# Mutating a minibinder against acylphosphatase

The starting design is a helical minibinder of 68 residues that lays its first helix against a gammaproteobacterial acylphosphatase.

Target: MYCVKGFVSGRVQGVGFRYFVGRHADTHQLHGYARNLADGRVEFLLQGDKVSVQRVLEQIHRGPSYAKVNDVEVEEIEASEIESRFLTF

Starting design: SEEREEVKDLLYDVGEEVGISKEELEKIEEEKGVDLVEIALKIIKKYSKEDPDTIKKIVKKILEILKN

Predicted structure:
């Protein structure tokens, strides 16, 4: 069980980014969340198989077509009990 | 397709900004007999020379019109 928490900077709110992350996380059977922060960043948490987490992180660095990703900060954290579905808020 | 999925992702995010939930978007599709993803995709392709912020504003206005 591998868990990362991260922050994405750029034009990343209002462009489908959180739902993009959730869709890729779901495809790779990851748990976690993506949420908009008041400072304009998107915060995410991805938990599951390490290779799968790394695959979704690659997609996060690229971003969807309508986003502009300027920076991605990632930190490995301790895995925990989380809901079975990916949350977007 | 990936393009269709990204447009769907955009619709959910843009809908939220104008106060339209995912469930409400689905209800609009049923009540009006429309495919919102296809409509948004056609707009994006028609206005492909515009910047992403301009395309987003067009999509927002269409959603606001359809909501009413």
């Amino acid at each position: 069980m591998y868990c990362v928490k991260g922050f994405v900077s750029g034009r990343v709110q209002g462009v489908g980014f959180r739902y993009f992350v959730g869709r890729h996380a779901d495809t790779h059977q990851l748990h976690g969340y993506a949420r908009n922060l008041a400072d304009g960043r998107v915060e995410f948490l991805l938990q599951g198989d390490k290779v799968s987490v790394q695959r979704v992180l690659e997609q996060i660095h690229r971003g969807p077509s309508y986003a502009k990703v300027n920076d991605v900060e990632v930190e490995e954290i301790e895995a925990s009990e989380i809901e079975s579905r990916f949350l977007t808020f | 397709s990936e393009e269709r999925e990204e447009v769907k992702d955009l619709l959910y995010d843009v809908g939220e900004e104008v106060g339209i939930s995912k469930e409400e978007l689905e209800k609009i599709e049923e009540e009006k007999g429309v495919d919102l993803v296809e409509i948004a995709l056609k707009i994006i392709k028609k206005y492909s020379k515009e910047d992403p912020d301009t395309i987003k504003k067009i999509v927002k206005k269409i959603l606001e019109i359809l909501k009413n």

All structures and binding effects here come from computation, not experiment.

Helix 1 presents acids to two target arginines: Glu2 and Asp9 pair with Arg23, and Asp13 and Glu16 with Arg18. The binder's Asp13 also hydrogen-bonds to the backbone of the target's Gly14–Val15–Gly16 loop, while its Glu6, Val7 and Leu10 meet another target loop, Pro64–Ser65–Tyr66. Helices 3 and 4 add contacts alongside. Each mutant is built from, and compared with, the best design so far, called the working design.

## Asp9 to Arg and Glu16 to Arg

Binder Asp9 pairs with target Arg23 and touches Gly16 and Tyr19; binder Glu16 engages Arg18 and Tyr19. The sequence containing both arginines is predicted to bind far more loosely. No reliable pose emerges, probably because two attractions to target arginines become repulsions.

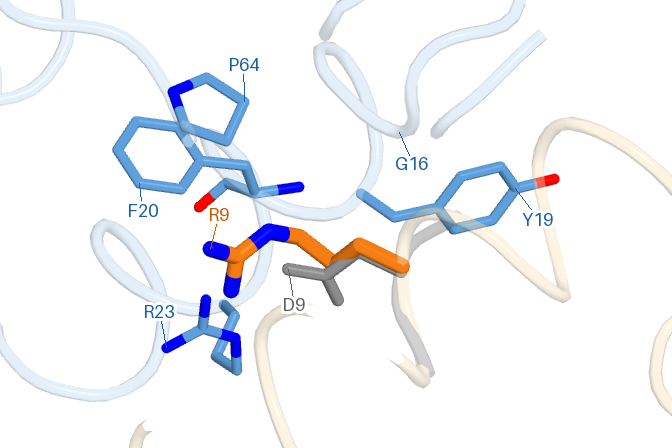
Asp9 to Arg, overlaid on the earlier pose near target Tyr19 and Arg23, with the old side chain gray, the new one orange and target residues blue. In every panel, a dashed line is a polar contact in that particular model; some don't hold up in repeat predictions, and the text doesn't count them.

## Glu16 to Asp

Binder Glu16 forms a salt bridge with target Arg18 and a hydrogen bond with Tyr19. Shortening it to Asp is classed as affinity-enhancing in the prediction, and this becomes the working design. Asp16 keeps the bridge, although the Tyr19 bond goes, as does one from binder Lys56 to target Gly14. A shorter acid may give up less freedom in holding Arg18.

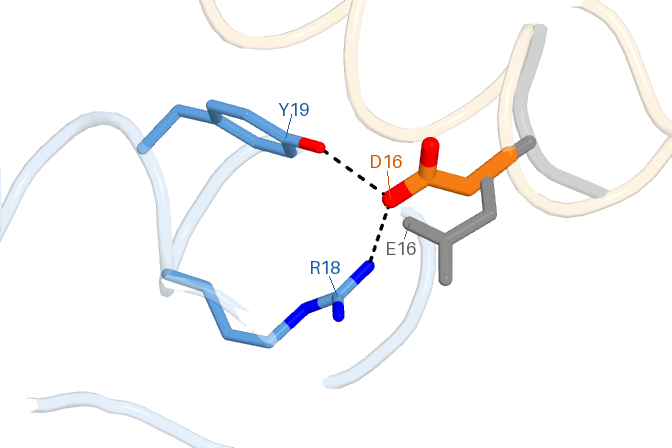
Glu16 to Asp beside target Arg18 and Tyr19.

## Glu6 to Asp and Pro52 to Ile

Binder Glu6 now contacts target Arg62, Pro64 and Ser65, while Pro52, on helix 4, rests against target Arg11. In a word, the prediction for this pair is better, and both mutations are kept.

Asp6 retains the Ser65 hydrogen bonds and pairs with target Arg23, as does binder Glu5, while binder Glu2 switches to Arg62. Ile52 touches both Arg11 and Tyr66, and binder Lys56 regains its bond. Either the rearranged charges or the added nonpolar contact could be responsible.

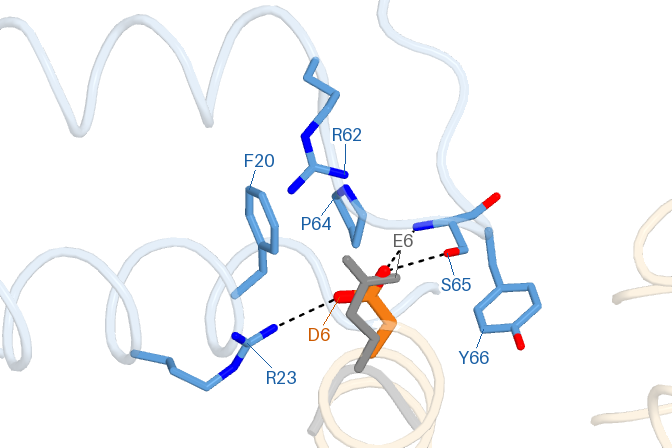
Glu6 to Asp among target Arg23, Arg62, Pro64 and Ser65.

## Glu2 to Leu

Near the start of helix 1, Glu2 pairs with target Arg62. With Leu here, predicted affinity goes down, so Glu stays. Leu2 lies against target Tyr66 instead, and binder Val7 and Lys49 lose touch with that ring. The new contact apparently cannot repay these losses and the missing salt bridge.

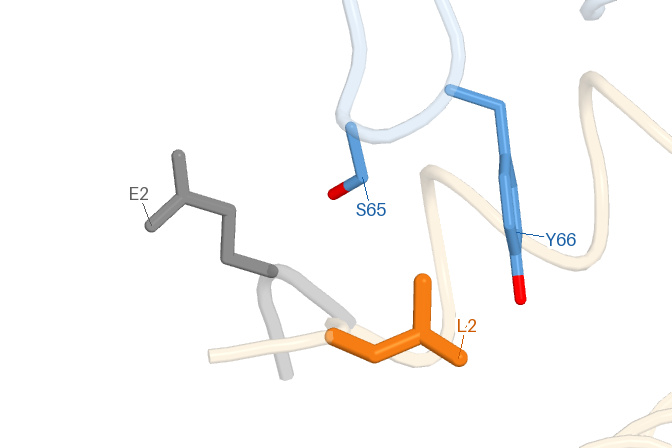
Glu2 to Leu near target Ser65 and Tyr66, with the old binder overlaid on the new pose.

## Ile65 to Lys

Binder Ile65, on helix 4, has no lasting contact with the target. The Lys mutant is expected to bind about as well as the working design and is not kept. Lys65 also stays clear of the target, which probably explains the result despite small contact shifts elsewhere.

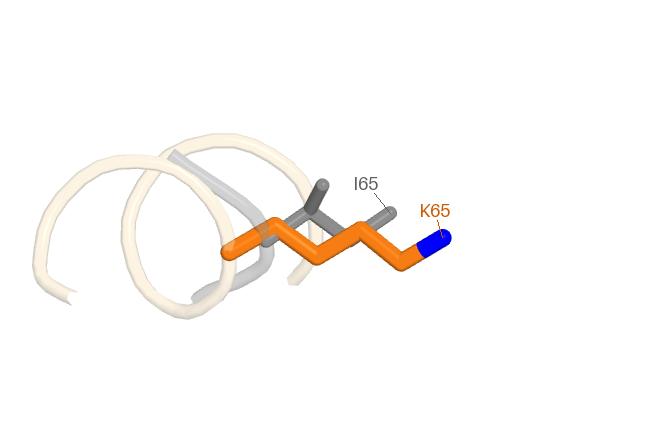
Ile65 to Lys, with no target residue near enough to draw.

## Glu2 to Trp and Asp6 to Trp

Binder Glu2 holds target Arg62, and binder Asp6 engages Arg23, Pro64 and Ser65. Carrying both tryptophans, the binder forms a far weaker predicted interaction than the working design. Its placement becomes uncertain. Bulky neutral rings cannot replace the salt bridges and may crowd the target loop.

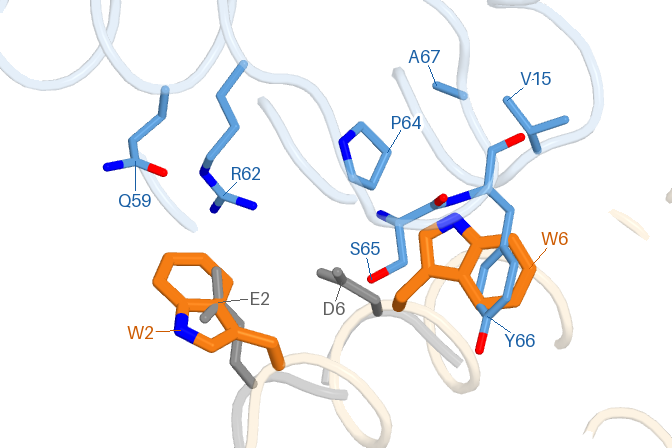
Glu2 to Trp and Asp6 to Trp, overlaid on the earlier pose near target Arg62, Pro64, Ser65 and Tyr66.

## Asp9 to Val and Ile52 to Leu

Binder Asp9 pairs with target Arg23 but also lies against Gly16, Tyr19 and Phe20; binder Ile52 touches Arg11 and Tyr66. The sequence containing Val9 and Leu52 is predicted to bind more tightly and becomes the working design.

Both new residues keep the packing partners, though position 9 gives up its salt bridge. Binder Glu5 gains a backbone hydrogen bond to target Arg23, Asp16 settles against target Tyr19, and Asp53 pairs with target Arg11. Valine plausibly suits the aromatic patch better than a partly buried charge, but its effect cannot be separated from that of Leu52.

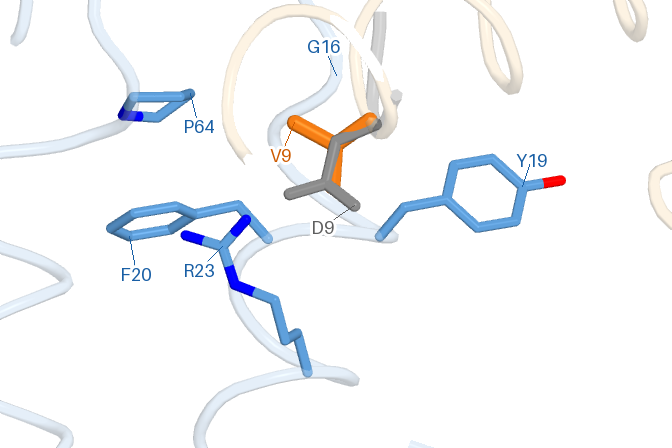
Asp9 to Val beside target Gly16, Tyr19, Phe20 and Arg23.

## Glu5 to Val and Leu52 to Ile

Binder Glu5 holds target Arg23 through charge, packing and a backbone hydrogen bond; binder Leu52 spans Arg11 and Tyr66. The prediction classes this mutant as strongly affinity-reducing. Val5 merely touches Arg23, binder Asp6 loses its bridge to that arginine, and Ile52 contacts only Tyr66. Since Ile52 served in an earlier working design, the lost Arg23 pairing is the likelier cause.

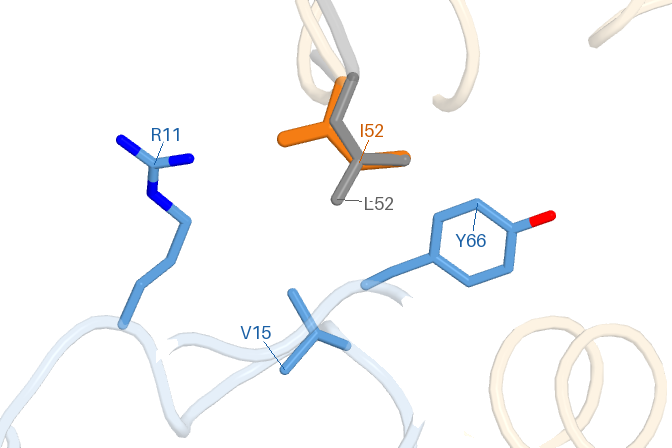
Leu52 to Ile near target Arg11, Val15 and Tyr66.

## Asp16 to Glu and Ile44 to Val

Binder Asp16 now bridges to target Arg18 and hydrogen-bonds to Tyr19, while Ile44, on helix 3, only grazes target Tyr66. Put briefly, the predicted result is far worse, with no dependable pose. The earlier preference for Asp16 points the same way, but the starting design docks with Glu16, so the contacts do not explain so large a loss.

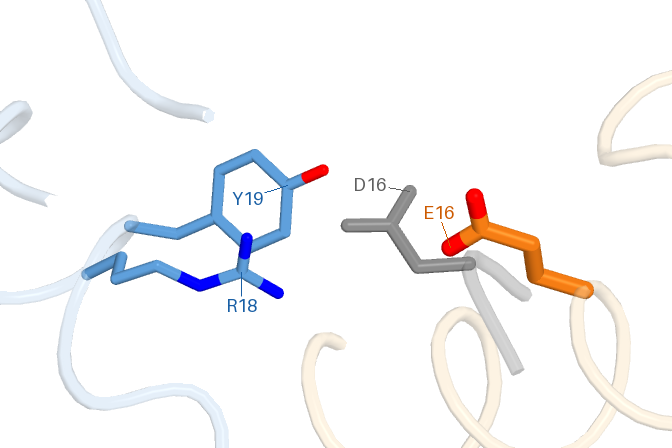
Asp16 to Glu beside target Arg18 and Tyr19.

## Glu5 to Lys and Asp6 to Ser

Both binder acids pair with target Arg23, and Asp6 also hydrogen-bonds to target Ser65. With Lys and Ser in their places, computed affinity drops sharply. No clear binding mode remains, plausibly because Arg23 loses both partners and gains a positive neighbor.

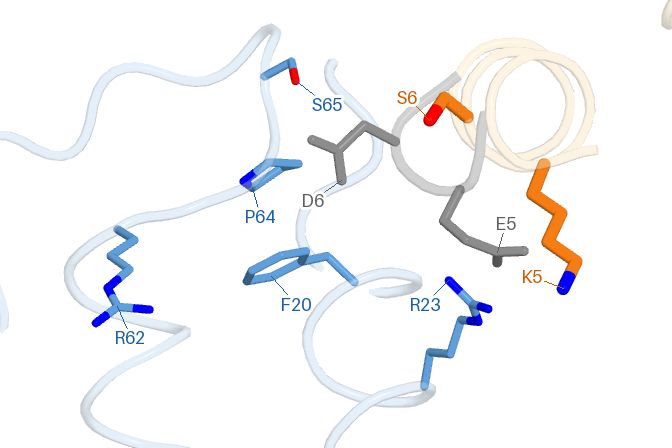
Glu5 to Lys and Asp6 to Ser near target Arg23, Arg62 and Ser65.

## Val9 to Glu and Asp16 to Ala

Binder Val9 covers target Gly16, Tyr19 and Phe20, and binder Asp16 holds Arg18 and Tyr19. This mutant is expected to bind much less avidly than the working design, and it cannot be placed with confidence. Returning a charge to the aromatic patch and removing an Arg18 partner may both contribute.

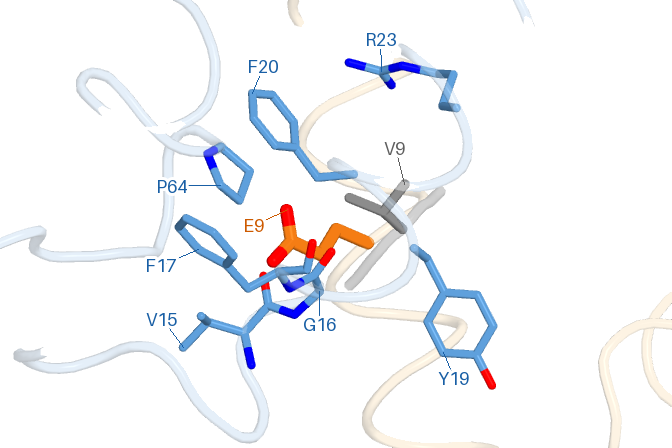
Val9 to Glu, overlaid on the earlier pose near target Gly16, Tyr19, Phe20 and Arg23.

## Asp6 to Glu and Asp13 to Ala

Binder Asp6 links target Arg23 and Ser65; binder Asp13 bonds to the Gly14–Gly16 backbone and pairs with Arg18. Carrying Glu6 and Ala13, the binder has a far weaker modelled interaction and no settled pose. Earlier designs dock with Glu6, so suspicion falls on Ala13, whose methyl group cannot accept hydrogen bonds from the loop.

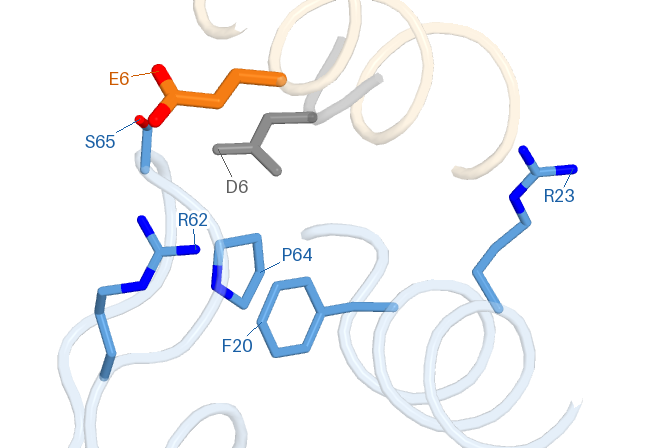
Asp6 to Glu among target Arg23, Arg62, Pro64 and Ser65.

## Glu2 to Asp and Glu17 to Ser

Binder Glu2 reaches target Arg62, while Glu17, further along helix 1, just brushes target Gly14. The sequence containing Asp2 and Ser17 is predicted to bind far more loosely, and its pose is unresolved. Asp may fall short of Arg62, and both replacements favor helix less than Glu does, but neither explanation is isolated.

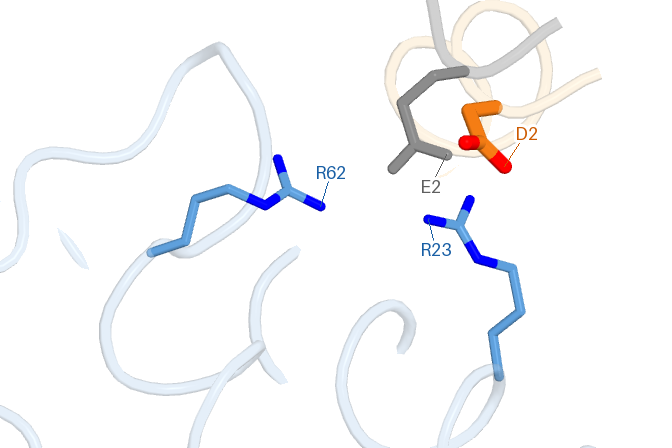
Glu2 to Asp, overlaid on the earlier pose near target Arg23 and Arg62.

## Asp6 to Tyr and Leu10 to His

Binder Asp6 engages target Arg23, Pro64 and Ser65; one turn along, Leu10 nestles against target Val15 and Tyr66. The computed classification is strongly affinity-reducing, with no trustworthy pose. Tyr replaces a compact acid with bulk, and His brings polarity to a nonpolar contact; either could disrupt the fit.

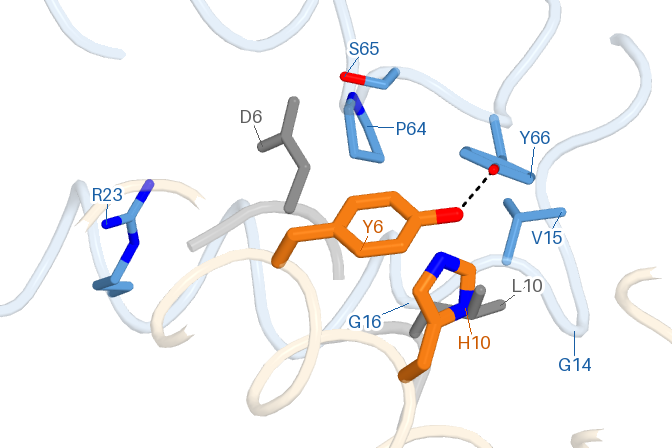
Asp6 to Tyr and Leu10 to His near target Val15, Arg23, Ser65 and Tyr66.

## Leu52 to Asp

Binder Leu52 lies against target Arg11 and Tyr66. In short, the prediction for Asp is far worse, and the binder finds no convincing placement. Although an acid beside arginine looks attractive, Pro, Ile and Leu all support docking here, which suggests that this position needs nonpolar surface.

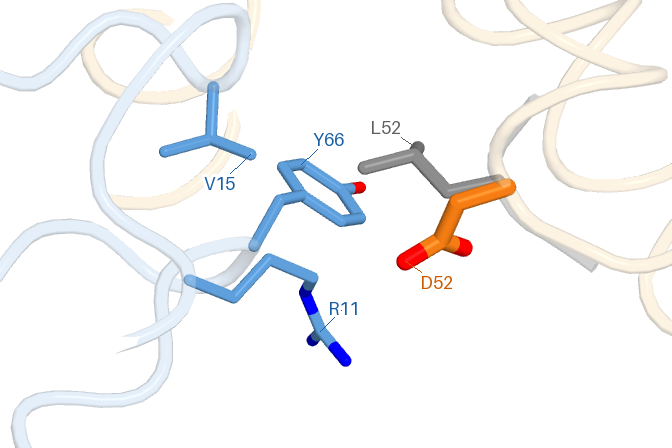
Leu52 to Asp near target Arg11, Val15 and Tyr66.

## Tyr12 to Ser

Binder Tyr12, on helix 1, leans on target Tyr19. With Ser, predicted affinity falls steeply and the pose becomes uncertain. Serine is probably too small to replace the contact between the rings, and it may also weaken the helix.

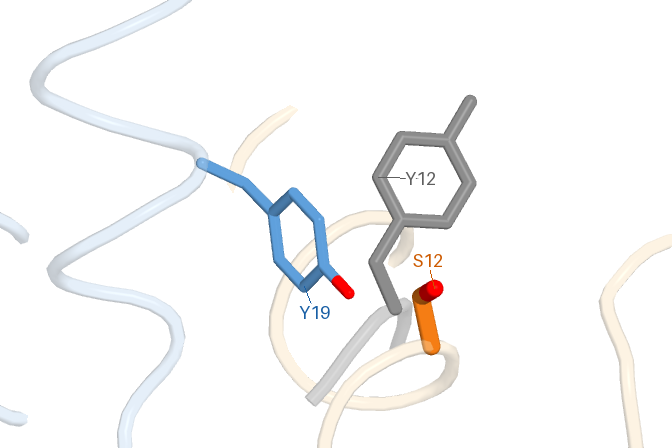
Tyr12 to Ser beside target Tyr19.

## Asp16 to Glu and Asp53 to Glu

Binder Asp16 holds target Arg18 and Tyr19, and Asp53, on helix 4, pairs with target Arg11. The mutant with both acids lengthened is expected to bind far less avidly than the working design. It yields no reliable pose. Charge is unchanged, so reach or flexibility probably matters, though the two mutations cannot be separated.

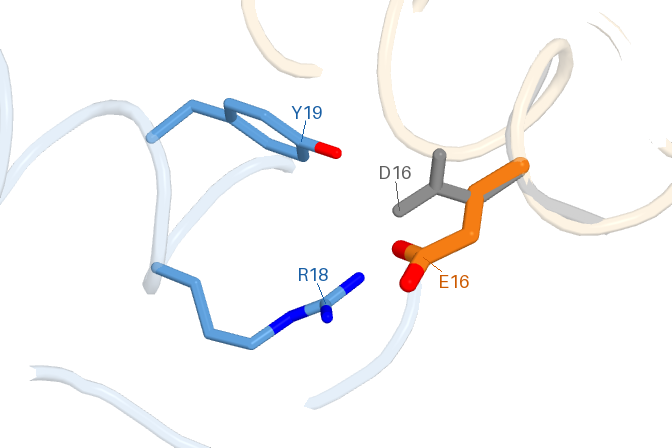
Asp16 to Glu, overlaid on the earlier pose beside target Arg18 and Tyr19.

## The resulting design

The best design carries Glu6 to Asp, Asp9 to Val, Glu16 to Asp and Pro52 to Leu. It is predicted to bind far better than the start, with a confidently modelled interface.

Final sequence: SEEREDVKVLLYDVGDEVGISKEELEKIEEEKGVDLVEIALKIIKKYSKEDLDTIKKIVKKILEILKN

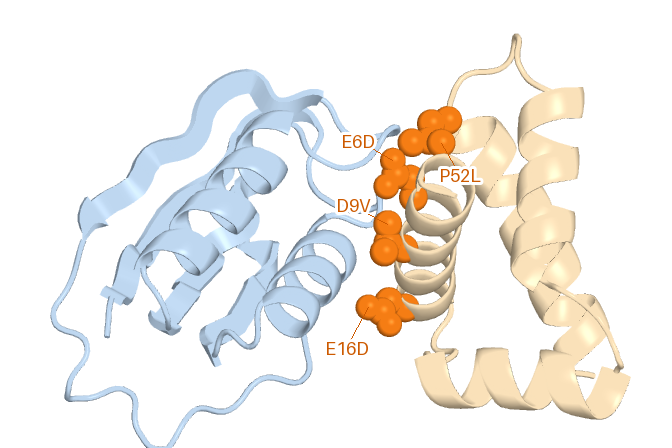
The final complex, with the target pale blue, the binder pale orange and side chains that differ from the start as orange spheres.

## What this target wants

The predictions favor a helix whose acids meet the target's arginines: binder Glu2 for Arg62, Glu5 and Asp6 for Arg23, and Asp13 and Asp16 for Arg18, joined from helix 4 by Asp53 for Arg11. Asp6 and Asp13 also hydrogen-bond to target loop backbones. Single mutations support Asp over Glu at 16 and Glu over Leu at 2; the case for the other acids rests on contacts and paired mutations.

Among these charges, the predictions favor nonpolar packing: binder Val9 against target Tyr19 and Phe20, Leu10 against Val15 and Tyr66, Tyr12 against Tyr19, and Leu52 against Arg11 and Tyr66. The evidence is most direct at 12 and 52, where a small polar replacement alone causes a large predicted loss.

They disfavor positive charges facing the arginines, and mutants with bulky rings at binder position 6 fare poorly. Avoid treating Asp and Glu as interchangeable, or assuming that every position near an arginine needs an acid.